Scientist: The target is a DUF4280 domain-containing protein from Streptomycetaceae: MPLVLAEGAIMQCSHGGQCKLAPGNTAVTVSGKGVLTIGAEAPFTFGSAAAPVPGMIAPCTAMTPGGTPQPCTTTPALPDGLATKLVVGGKPVLLATAHGATASGTGVGTWQITDPGQTFLEAI

The starting nanobody, numbered sequentially along its chain, is: QLQLVESGGGLVQAGGSMRLSCAASGSTSGYFRGWHRQAPGKQRELVAAINGPVTIYDDSVKGRFTISRDNTKNTVYLQMNSLKVEDTAVYYCARMRLLTDEPDYWGQGTQVTVSS

The two are predicted to dock like this:
């Protein structure tokens, strides 16, 4: 079973952007961090070096053809990244397998989870 | 074979506090332990549970109730603050392997009555 995402999980885009996800829903916590449900991952716009965003760890390097920064914006997680048996606050919980598409100045990209933010709680 | 023994219930005025205890007589390692409650005419509902670093609270009690454990006594506690009349129920200690599983062991239940 894949790990559940908790507050502080790291999402990465295909242009090197990295950002911590928040807030979690504290109805279920792991080491004091609330679990993440659908909507925490999208819509979300990564930051650039010139225009950082809250929770940014690394900038998205996507640019228009003219060289203007236009970092990735996420679309919602695909269904295989959502728990089918764990719902918190009326929303499916996000899993470490979560992934989807982005749109940026370079066109279509992807996003994925690189750190679920906790190592104990699993779900399907 | 596991036994779960609740203690600490009784009568309390609204706005008051009470602590429930649930001692276990066998191994609980790797399992959720917590409380369900059953109000008159209603089904049992999960109130709170704990397993290692994981805690769960029903939305109706979050911020008012705190679940904790003492591993040396193999005991879980439910601290109930700011009690309301709608908290009146029989509280059952329970053990579950997964968050979504039906409990495999139940305590005998302890009555909590909150008067207005």
């Amino acid at each position: 079973m894949p790990l559940v995402l908790a507050e502080g999980a790291i999402m990465q885009c295909s242009h090197g952007g990295q950002c911590k996800l928040a807030p979690g829903n504290t109805a279920v916590t792991v080491s004091g961090k609330g679990v993440l449900t659908i909507g925490a991952e999208a819509p979300f716009t990564f930051g650039s070096a010139a225009a950082p965003v809250p929770g940014m760890i690394a900038p998205c390097t996507a640019m228009t053809p003219g060289g203007t920064p236009q970092p990735c914006t996420t679309t919602p997680a695909l269904p295989d990244g959502l728990a089918t048996k764990l719902v918190v606050g009326g929303k499916p919980v996000l899993l470490a397998t979560a992934h989807g598409a982005t749109a940026s100045g370079t066109g279509v990209g992807t996003w994925q989870i690189t750190d679920p933010g906790q190592t104990f709680l699993e779900a399907i | 074979q596991l036994q779960l023994v609740e203690s600490g219930g009784g009568l309390v005025q609204a706005g008051g506090s009470m602590r429930l205890s649930c001692a276990a007589s066998g191994s609980t390692s790797g399992y959720f332990r917590g409380w369900h409650r059953q109000a008159p005419g209603k089904q049992r509902e999960l109130v709170a549970a704990i397993n290692g670093p994981v805690t769960i609270y029903d939305d109706s009690v979050k911020g008012r109730f705190t679940i904790s454990r003492d591993n040396t006594k193999n005991t879980v506690y439910l601290q109930m603050n700011s009690l309301k009349v709608e908290d009146t129920a029989v509280y059952y200690c329970a053990r579950m392997r997964l968050l979504t599983d039906e409990p495999d062991y139940w305590g005998q239940g302890t009555q909590v009555t909150v008067s207005s």

Colleague: All structures and binding changes here are computational predictions, and none is confirmed by experiment.

Scientist: The first candidate changes the nanobody's Pro53 to Gly in CDR2 and Thr100 to Asp in CDR3. What happens?

Colleague: The pair is predicted to diminish binding sharply. In the starting design, Pro53 rests against target Val30, Ser31 and Phe120 and forms a backbone hydrogen bond with Ser31, while Thr100 only grazes target Lys85. The variant has no reliable modelled position. Glycine removes proline's ring and loosens the backbone, a plausible cost, but aspartate may contribute too.

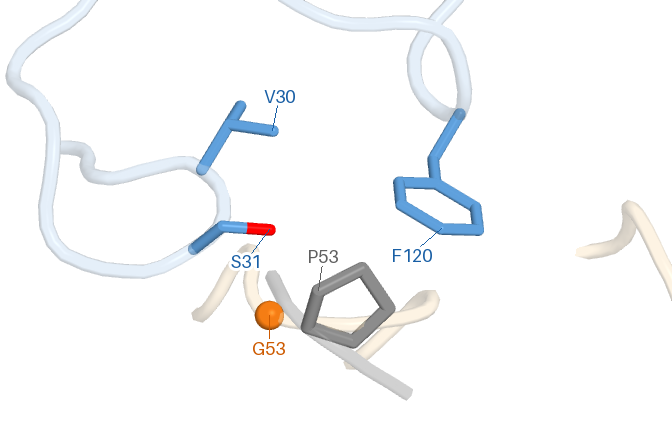
Pro53 to Gly is shown with the old side chain in gray, the new residue in orange, and target Val30, Ser31 and Phe120 in blue. Only one of the repeated predictions is pictured each time, with dashes for its possible hydrogen bonds; a bond that most other predictions lack is treated as absent in the text.

Scientist: What about Phe32 to Ser in CDR1 with Thr55 to Ile in CDR2?

Colleague: That is predicted to be deleterious, so the starting design remains the current lead. Phe32 has no consistent target contact, whereas Thr55 makes two hydrogen bonds to target Thr29, one between backbones. The candidate cannot be placed with confidence, and the effects of its two substitutions cannot be separated.

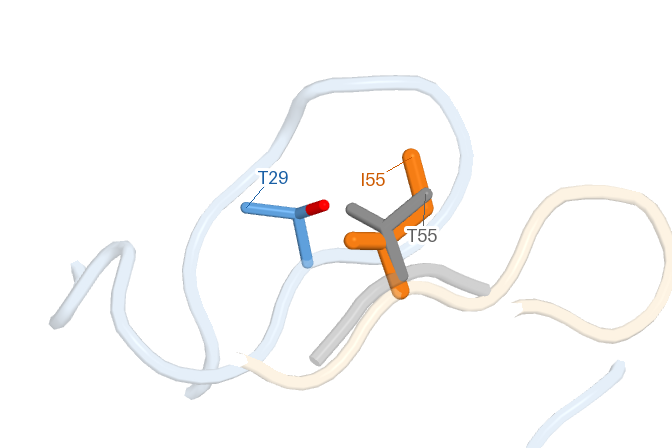
Thr55 to Ile is shown beside target Thr29.

Scientist: And Asn51 to Val alone, in CDR2?

Colleague: It is predicted to diminish binding greatly. Asn51 lies against target Phe120, and where valine would sit is uncertain. A hydrophobic residue might seem a natural partner for an aromatic ring, but asparagine's shape or polar amide may be needed to support this part of CDR2.

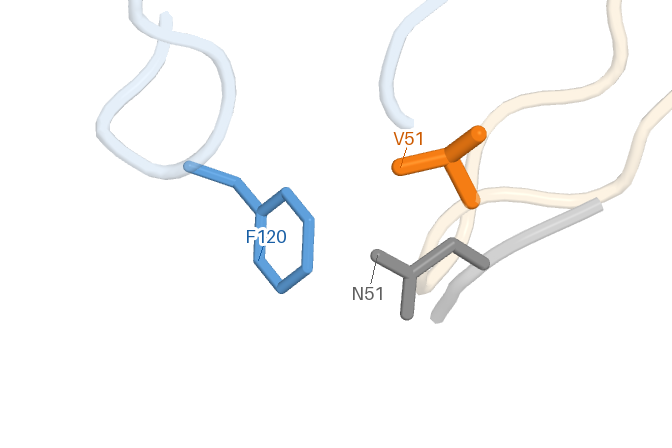
Asn51 to Val is overlaid on the earlier design's pose, near target Phe120.

Scientist: How does Pro53 to Tyr fare?

Colleague: This substitution is predicted to be strongly deleterious. No dependable arrangement emerges to replace proline's fit against target Val30, Ser31 and Phe120. Tyrosine offers more surface, but the site probably favors a compact ring that also restrains the backbone.

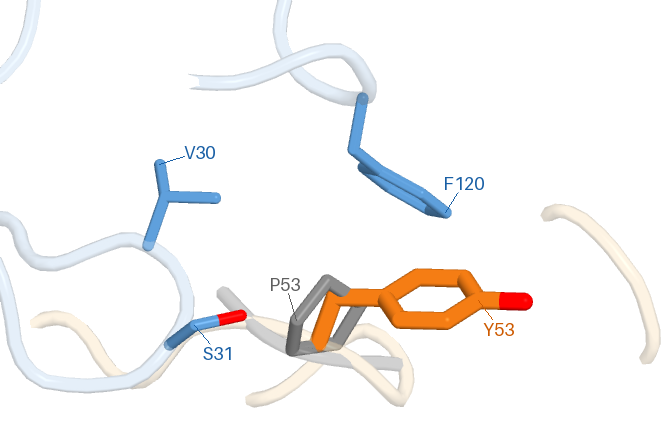
Pro53 to Tyr is laid onto the earlier design's pose, with target Val30, Ser31 and Phe120.

Scientist: Suppose Thr55 to Ile is paired with Tyr57 to Val, both in CDR2.

Colleague: Together they are predicted to boost binding, and this candidate becomes the current lead. Ile55 keeps the backbone hydrogen bond to target Thr29 while giving up threonine's additional one, and Val57 keeps the backbone bond to target Ala27. This stretch appears to pair with the target like a beta strand, a shape that beta-branched residues such as valine and isoleucine favor. That may explain the gain, though neither substitution can take the credit alone.

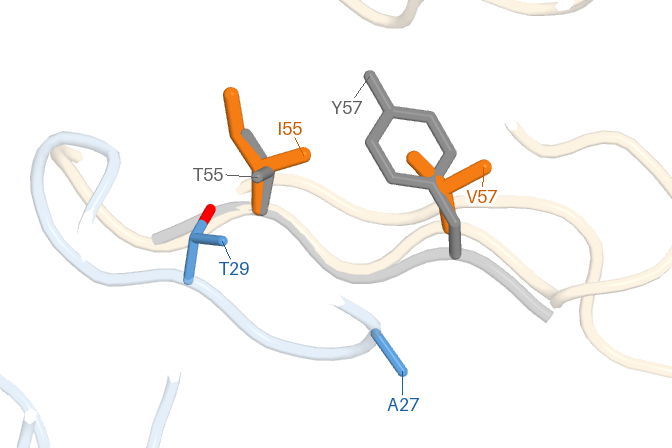
Thr55 to Ile and Tyr57 to Val are shown with target Ala27 and Thr29.

Scientist: From there, what do Pro53 to Val and Val57 to Tyr do?

Colleague: They are predicted to diminish binding severely. In the current lead, Pro53 nestles against target Val30, Ser31 and Phe120, and Val57 bonds to the backbone of target Ala27. The variant's contacts are unresolved. Valine at 53 is hydrophobic but lacks proline's backbone constraint, and tyrosine's return at 57 may add to the loss.

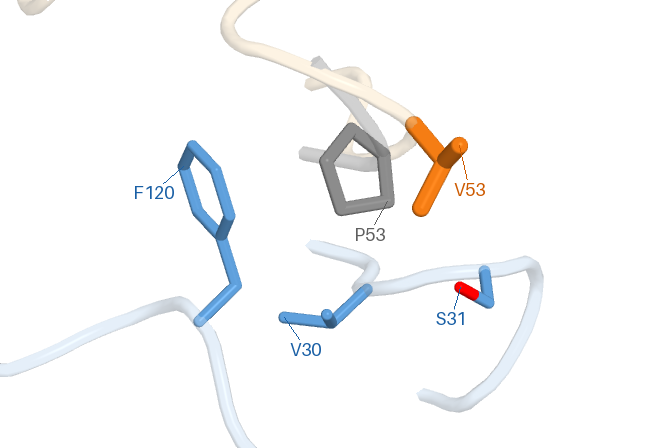
Pro53 to Val is superimposed on the earlier design's pose, beside target Val30, Ser31 and Phe120.

Scientist: What about Pro53 to Tyr together with its neighbor, Val54 to Leu?

Colleague: The combination is predicted to be highly deleterious. Val54 normally sits against target Val30, Phe120 and Leu121, sharing a hydrophobic patch with Pro53. Enlarging both residues could crowd that patch, although there is no trustworthy structure to show it. Tyrosine at 53 is already costly alone, so this says little about leucine.

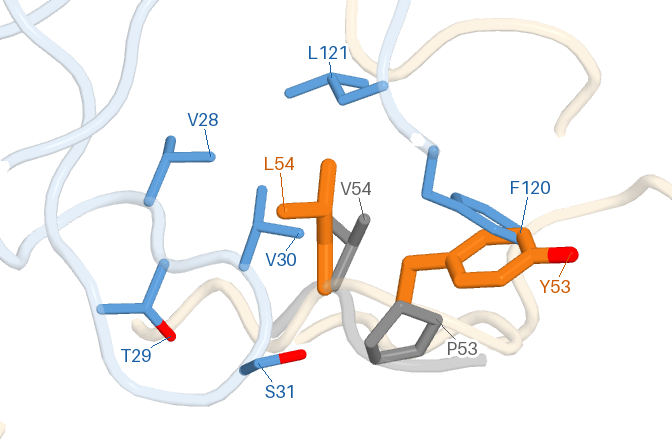
Pro53 to Tyr and Val54 to Leu are overlaid on the earlier design's pose, with target Val28, Thr29, Val30, Ser31, Phe120 and Leu121.

Scientist: And Phe32 to Ser with Pro53 to Gly?

Colleague: These are predicted to diminish binding by a wide margin. Phe32 just brushes target Leu121 in the current lead, while Pro53 engages target Val30, Ser31 and Phe120. The candidate has no convincing placement. Losing proline is the likelier cause, but removing a large aromatic residue could also unsettle the nanobody's own loops.

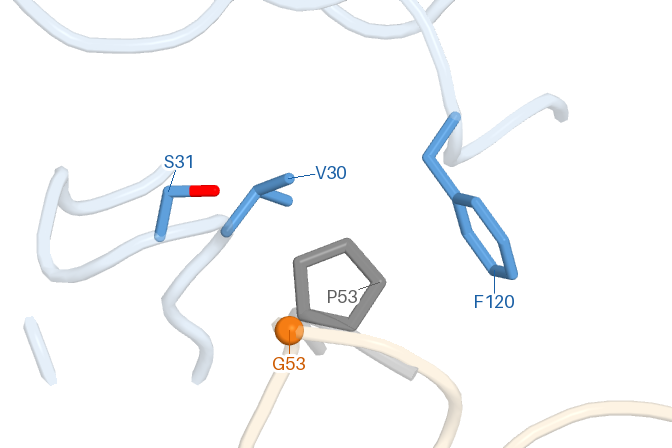
Pro53 to Gly is laid onto the earlier design's pose, near target Val30, Ser31 and Phe120.

Scientist: What does Ile56 to Val do in CDR2?

Colleague: It is predicted to be beneficial, and Val56 joins Ile55 and Val57 in the current lead. Both the old and new side chains lean on target Val28, so the contacts do not explain the gain. Valine keeps the beta branch with one carbon fewer and may simply fit more comfortably.

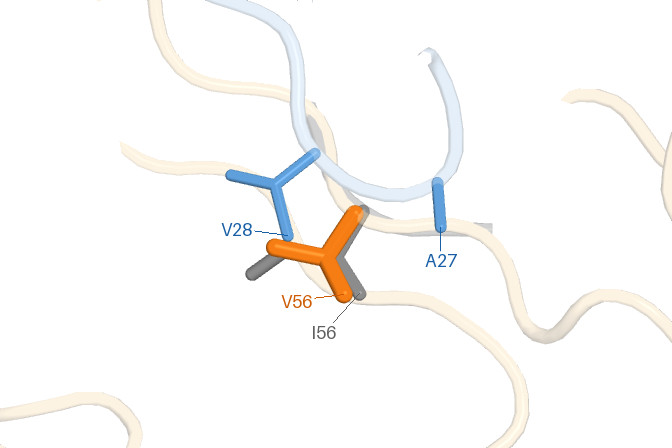
Ile56 to Val is shown with target Ala27 and Val28.

Scientist: How about Val57 to Ile with Thr100 to Met?

Colleague: This pair is predicted to boost binding, and both substitutions carry forward. Ile57 preserves the backbone hydrogen bond to target Ala27. In CDR3, Thr100 lies against target Lys85 and Leu86, whereas Met100 meets target Lys85 and Ala123, and the nanobody's Leu99 takes up the contact with Leu86. The longer, flexible methionine may suit these target loops, but the gain could equally come from isoleucine.

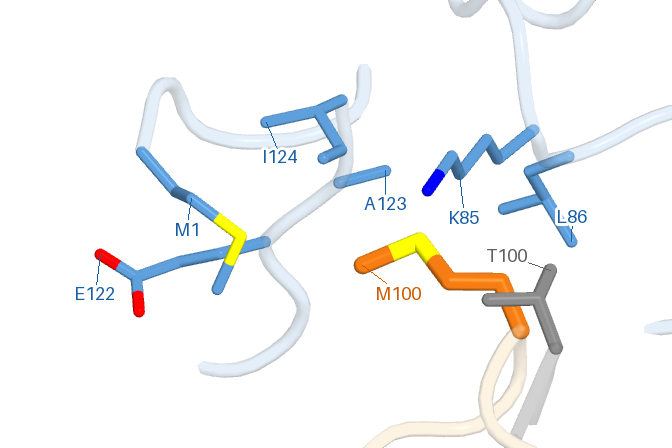
Thr100 to Met is shown among target Met1, Lys85, Leu86, Glu122, Ala123 and Ile124.

Scientist: What follows from Pro53 to Gly with Ile55 to Thr?

Colleague: The candidate is predicted to be strongly deleterious. In the current lead, these positions make backbone hydrogen bonds to target Ser31 and Thr29, respectively, and the variant is too uncertain to tell whether either survives. Threonine could in principle restore its extra bond to Thr29, but it apparently cannot make up for the missing proline.

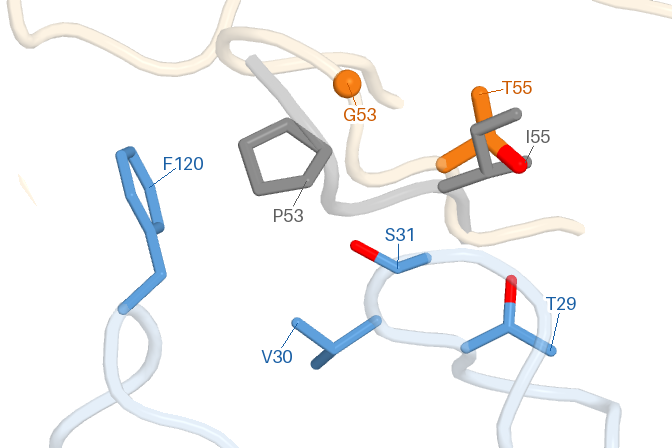
Pro53 to Gly and Ile55 to Thr are superimposed on the earlier design's pose, with target Thr29, Val30, Ser31 and Phe120.

Scientist: And Pro53 to Asn by itself?

Colleague: That is predicted to diminish binding steeply. Asn53 retains the backbone bond to target Ser31, adds another hydrogen bond to it, and still touches Ser31 and Phe120, but it loses target Val30. An extra hydrogen bond is therefore no guarantee of improvement. As with glycine, tyrosine and valine, the likely problem is that only proline combines compact nonpolar packing with a restrained backbone.

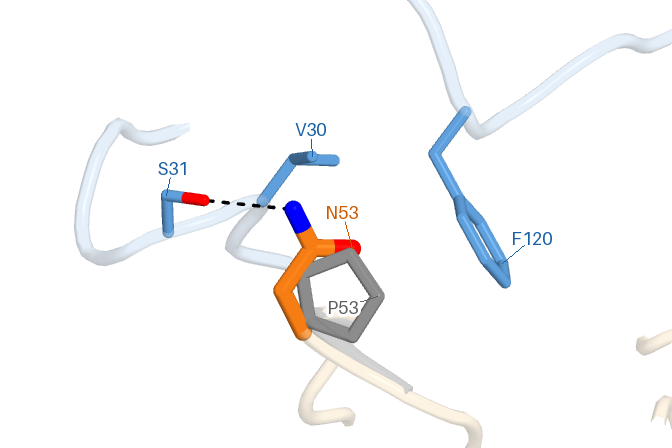
Pro53 to Asn is shown beside target Val30, Ser31 and Phe120.

Scientist: What is the effect of Ile57 to Tyr alone?

Colleague: It is predicted to be very deleterious. Both residues make the same backbone hydrogen bond to target Ala27, so the contacts leave the drop unexplained. One inference is that a smaller, beta-branched side chain supports this stretch better, which also fits the earlier gain when valine replaces tyrosine alongside Ile55.

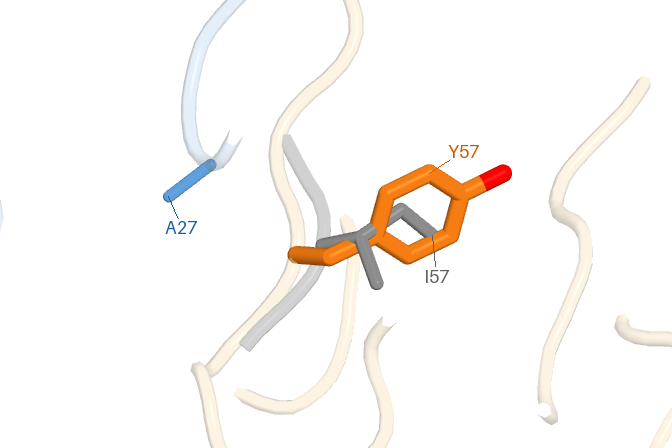
Ile57 to Tyr is shown next to target Ala27.

Scientist: Consider Val54 to Tyr with Met100 to Trp.

Colleague: Those substitutions are predicted to diminish binding heavily. Val54 fits against target Val30, Phe120 and Leu121, and Met100 against target Lys85 and Ala123. With two bulky aromatics in their place, no credible complex emerges. Crowding at the hydrophobic patch is plausible, though either substitution could be responsible.

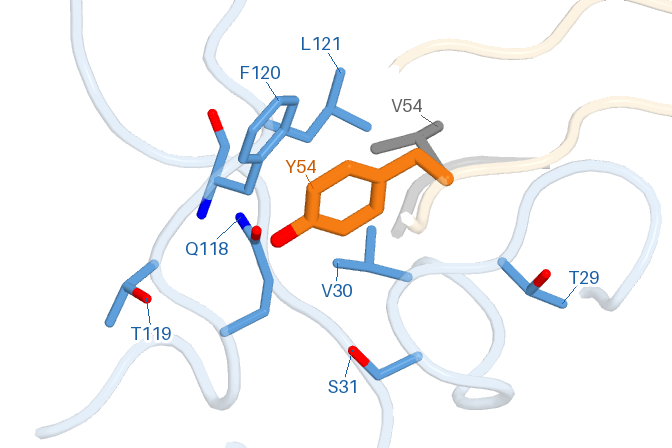
Val54 to Tyr is overlaid on the earlier design's pose, with target residues including Val30, Ser31, Phe120 and Leu121.

Scientist: How do Pro53 to Gly and Val56 to Ile fare together?

Colleague: They are predicted to be severely deleterious. Glycine removes the ring that meets target Val30, Ser31 and Phe120, and isoleucine restores the less favored partner for target Val28. The new contacts cannot be assigned reliably, but earlier candidates suggest that both substitutions carry a cost.

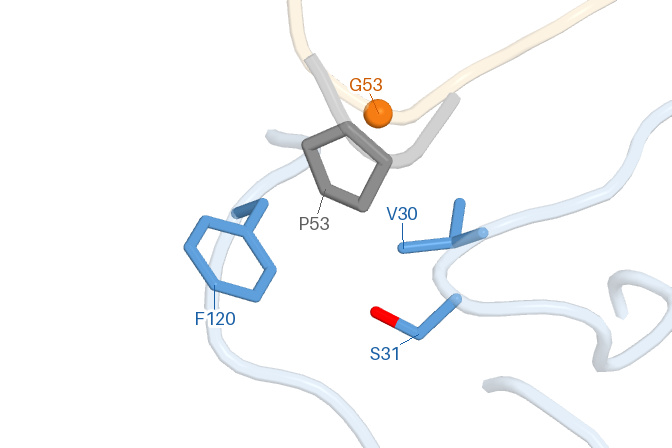
Pro53 to Gly is shown with target Val30, Ser31 and Phe120.

Scientist: And Ile57 to Tyr with Met100 to Thr?

Colleague: This is predicted to diminish binding. Tyr57 keeps the backbone bond to target Ala27. Thr100 stays against target Lys85 but trades Ala123 for Leu86, and the nanobody's Leu99 loses its own contact with Leu86. The penalty is milder than with Tyr57 alone, so methionine is not clearly better than threonine at 100, despite the added Leu99 contact.

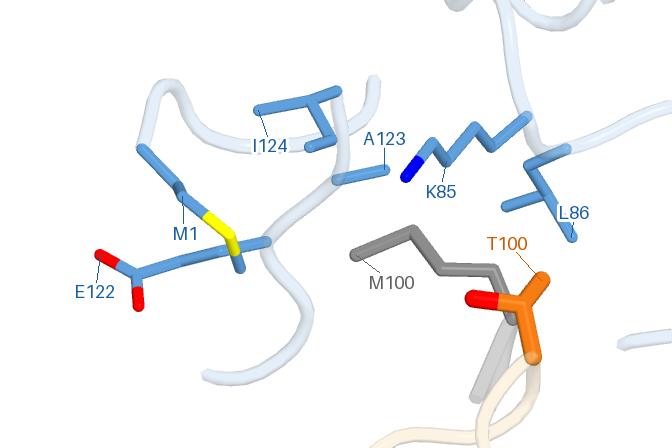
Met100 to Thr is shown among target Met1, Lys85, Leu86, Glu122, Ala123 and Ile124.

Scientist: Which candidate ranks highest overall?

Colleague: The one that differs from the start by Thr55 to Ile, Ile56 to Val, Tyr57 to Ile and Thr100 to Met. Together, these are predicted to boost binding greatly. Its sequence is: QLQLVESGGGLVQAGGSMRLSCAASGSTSGYFRGWHRQAPGKQRELVAAINGPVIVIDDSVKGRFTISRDNTKNTVYLQMNSLKVEDTAVYYCARMRLLMDEPDYWGQGTQVTVSS

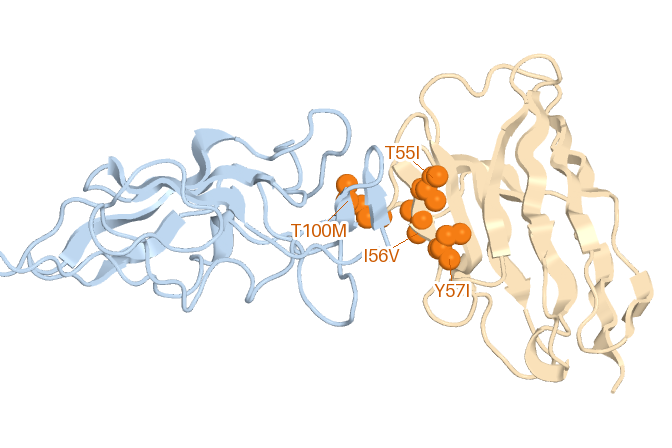
The whole final complex shows the target in pale blue and the nanobody in pale orange, with side chains that differ from the start as orange spheres.

Scientist: So what does this target want from a binder?

Colleague: The predictions favor a CDR2 that runs along the target's backbone, with nanobody positions 53, 55 and 57 hydrogen bonding to target Ser31, Thr29 and Ala27, respectively. They favor keeping Asn51 against target Phe120, with rigid Pro53 and compact Val54 on the hydrophobic patch around target Val30 and Phe120. Beta-branched aliphatic residues follow: Ile55, Val56 against target Val28, and Ile57, although Ile55 is never assessed alone.

Around that core, framework Lys62 hydrogen bonds to target Thr26, and the nonpolar CDR3 residues Leu98, Leu99 and Met100 cover target Met1, Leu86, Lys85 and Ala123, with the choice at 100 unsettled. The predictions argue most clearly against replacing Pro53, putting valine at 51 or putting tyrosine at 57. Larger residues at 54 and tryptophan at 100 also look unfavorable, though that evidence comes only from paired substitutions.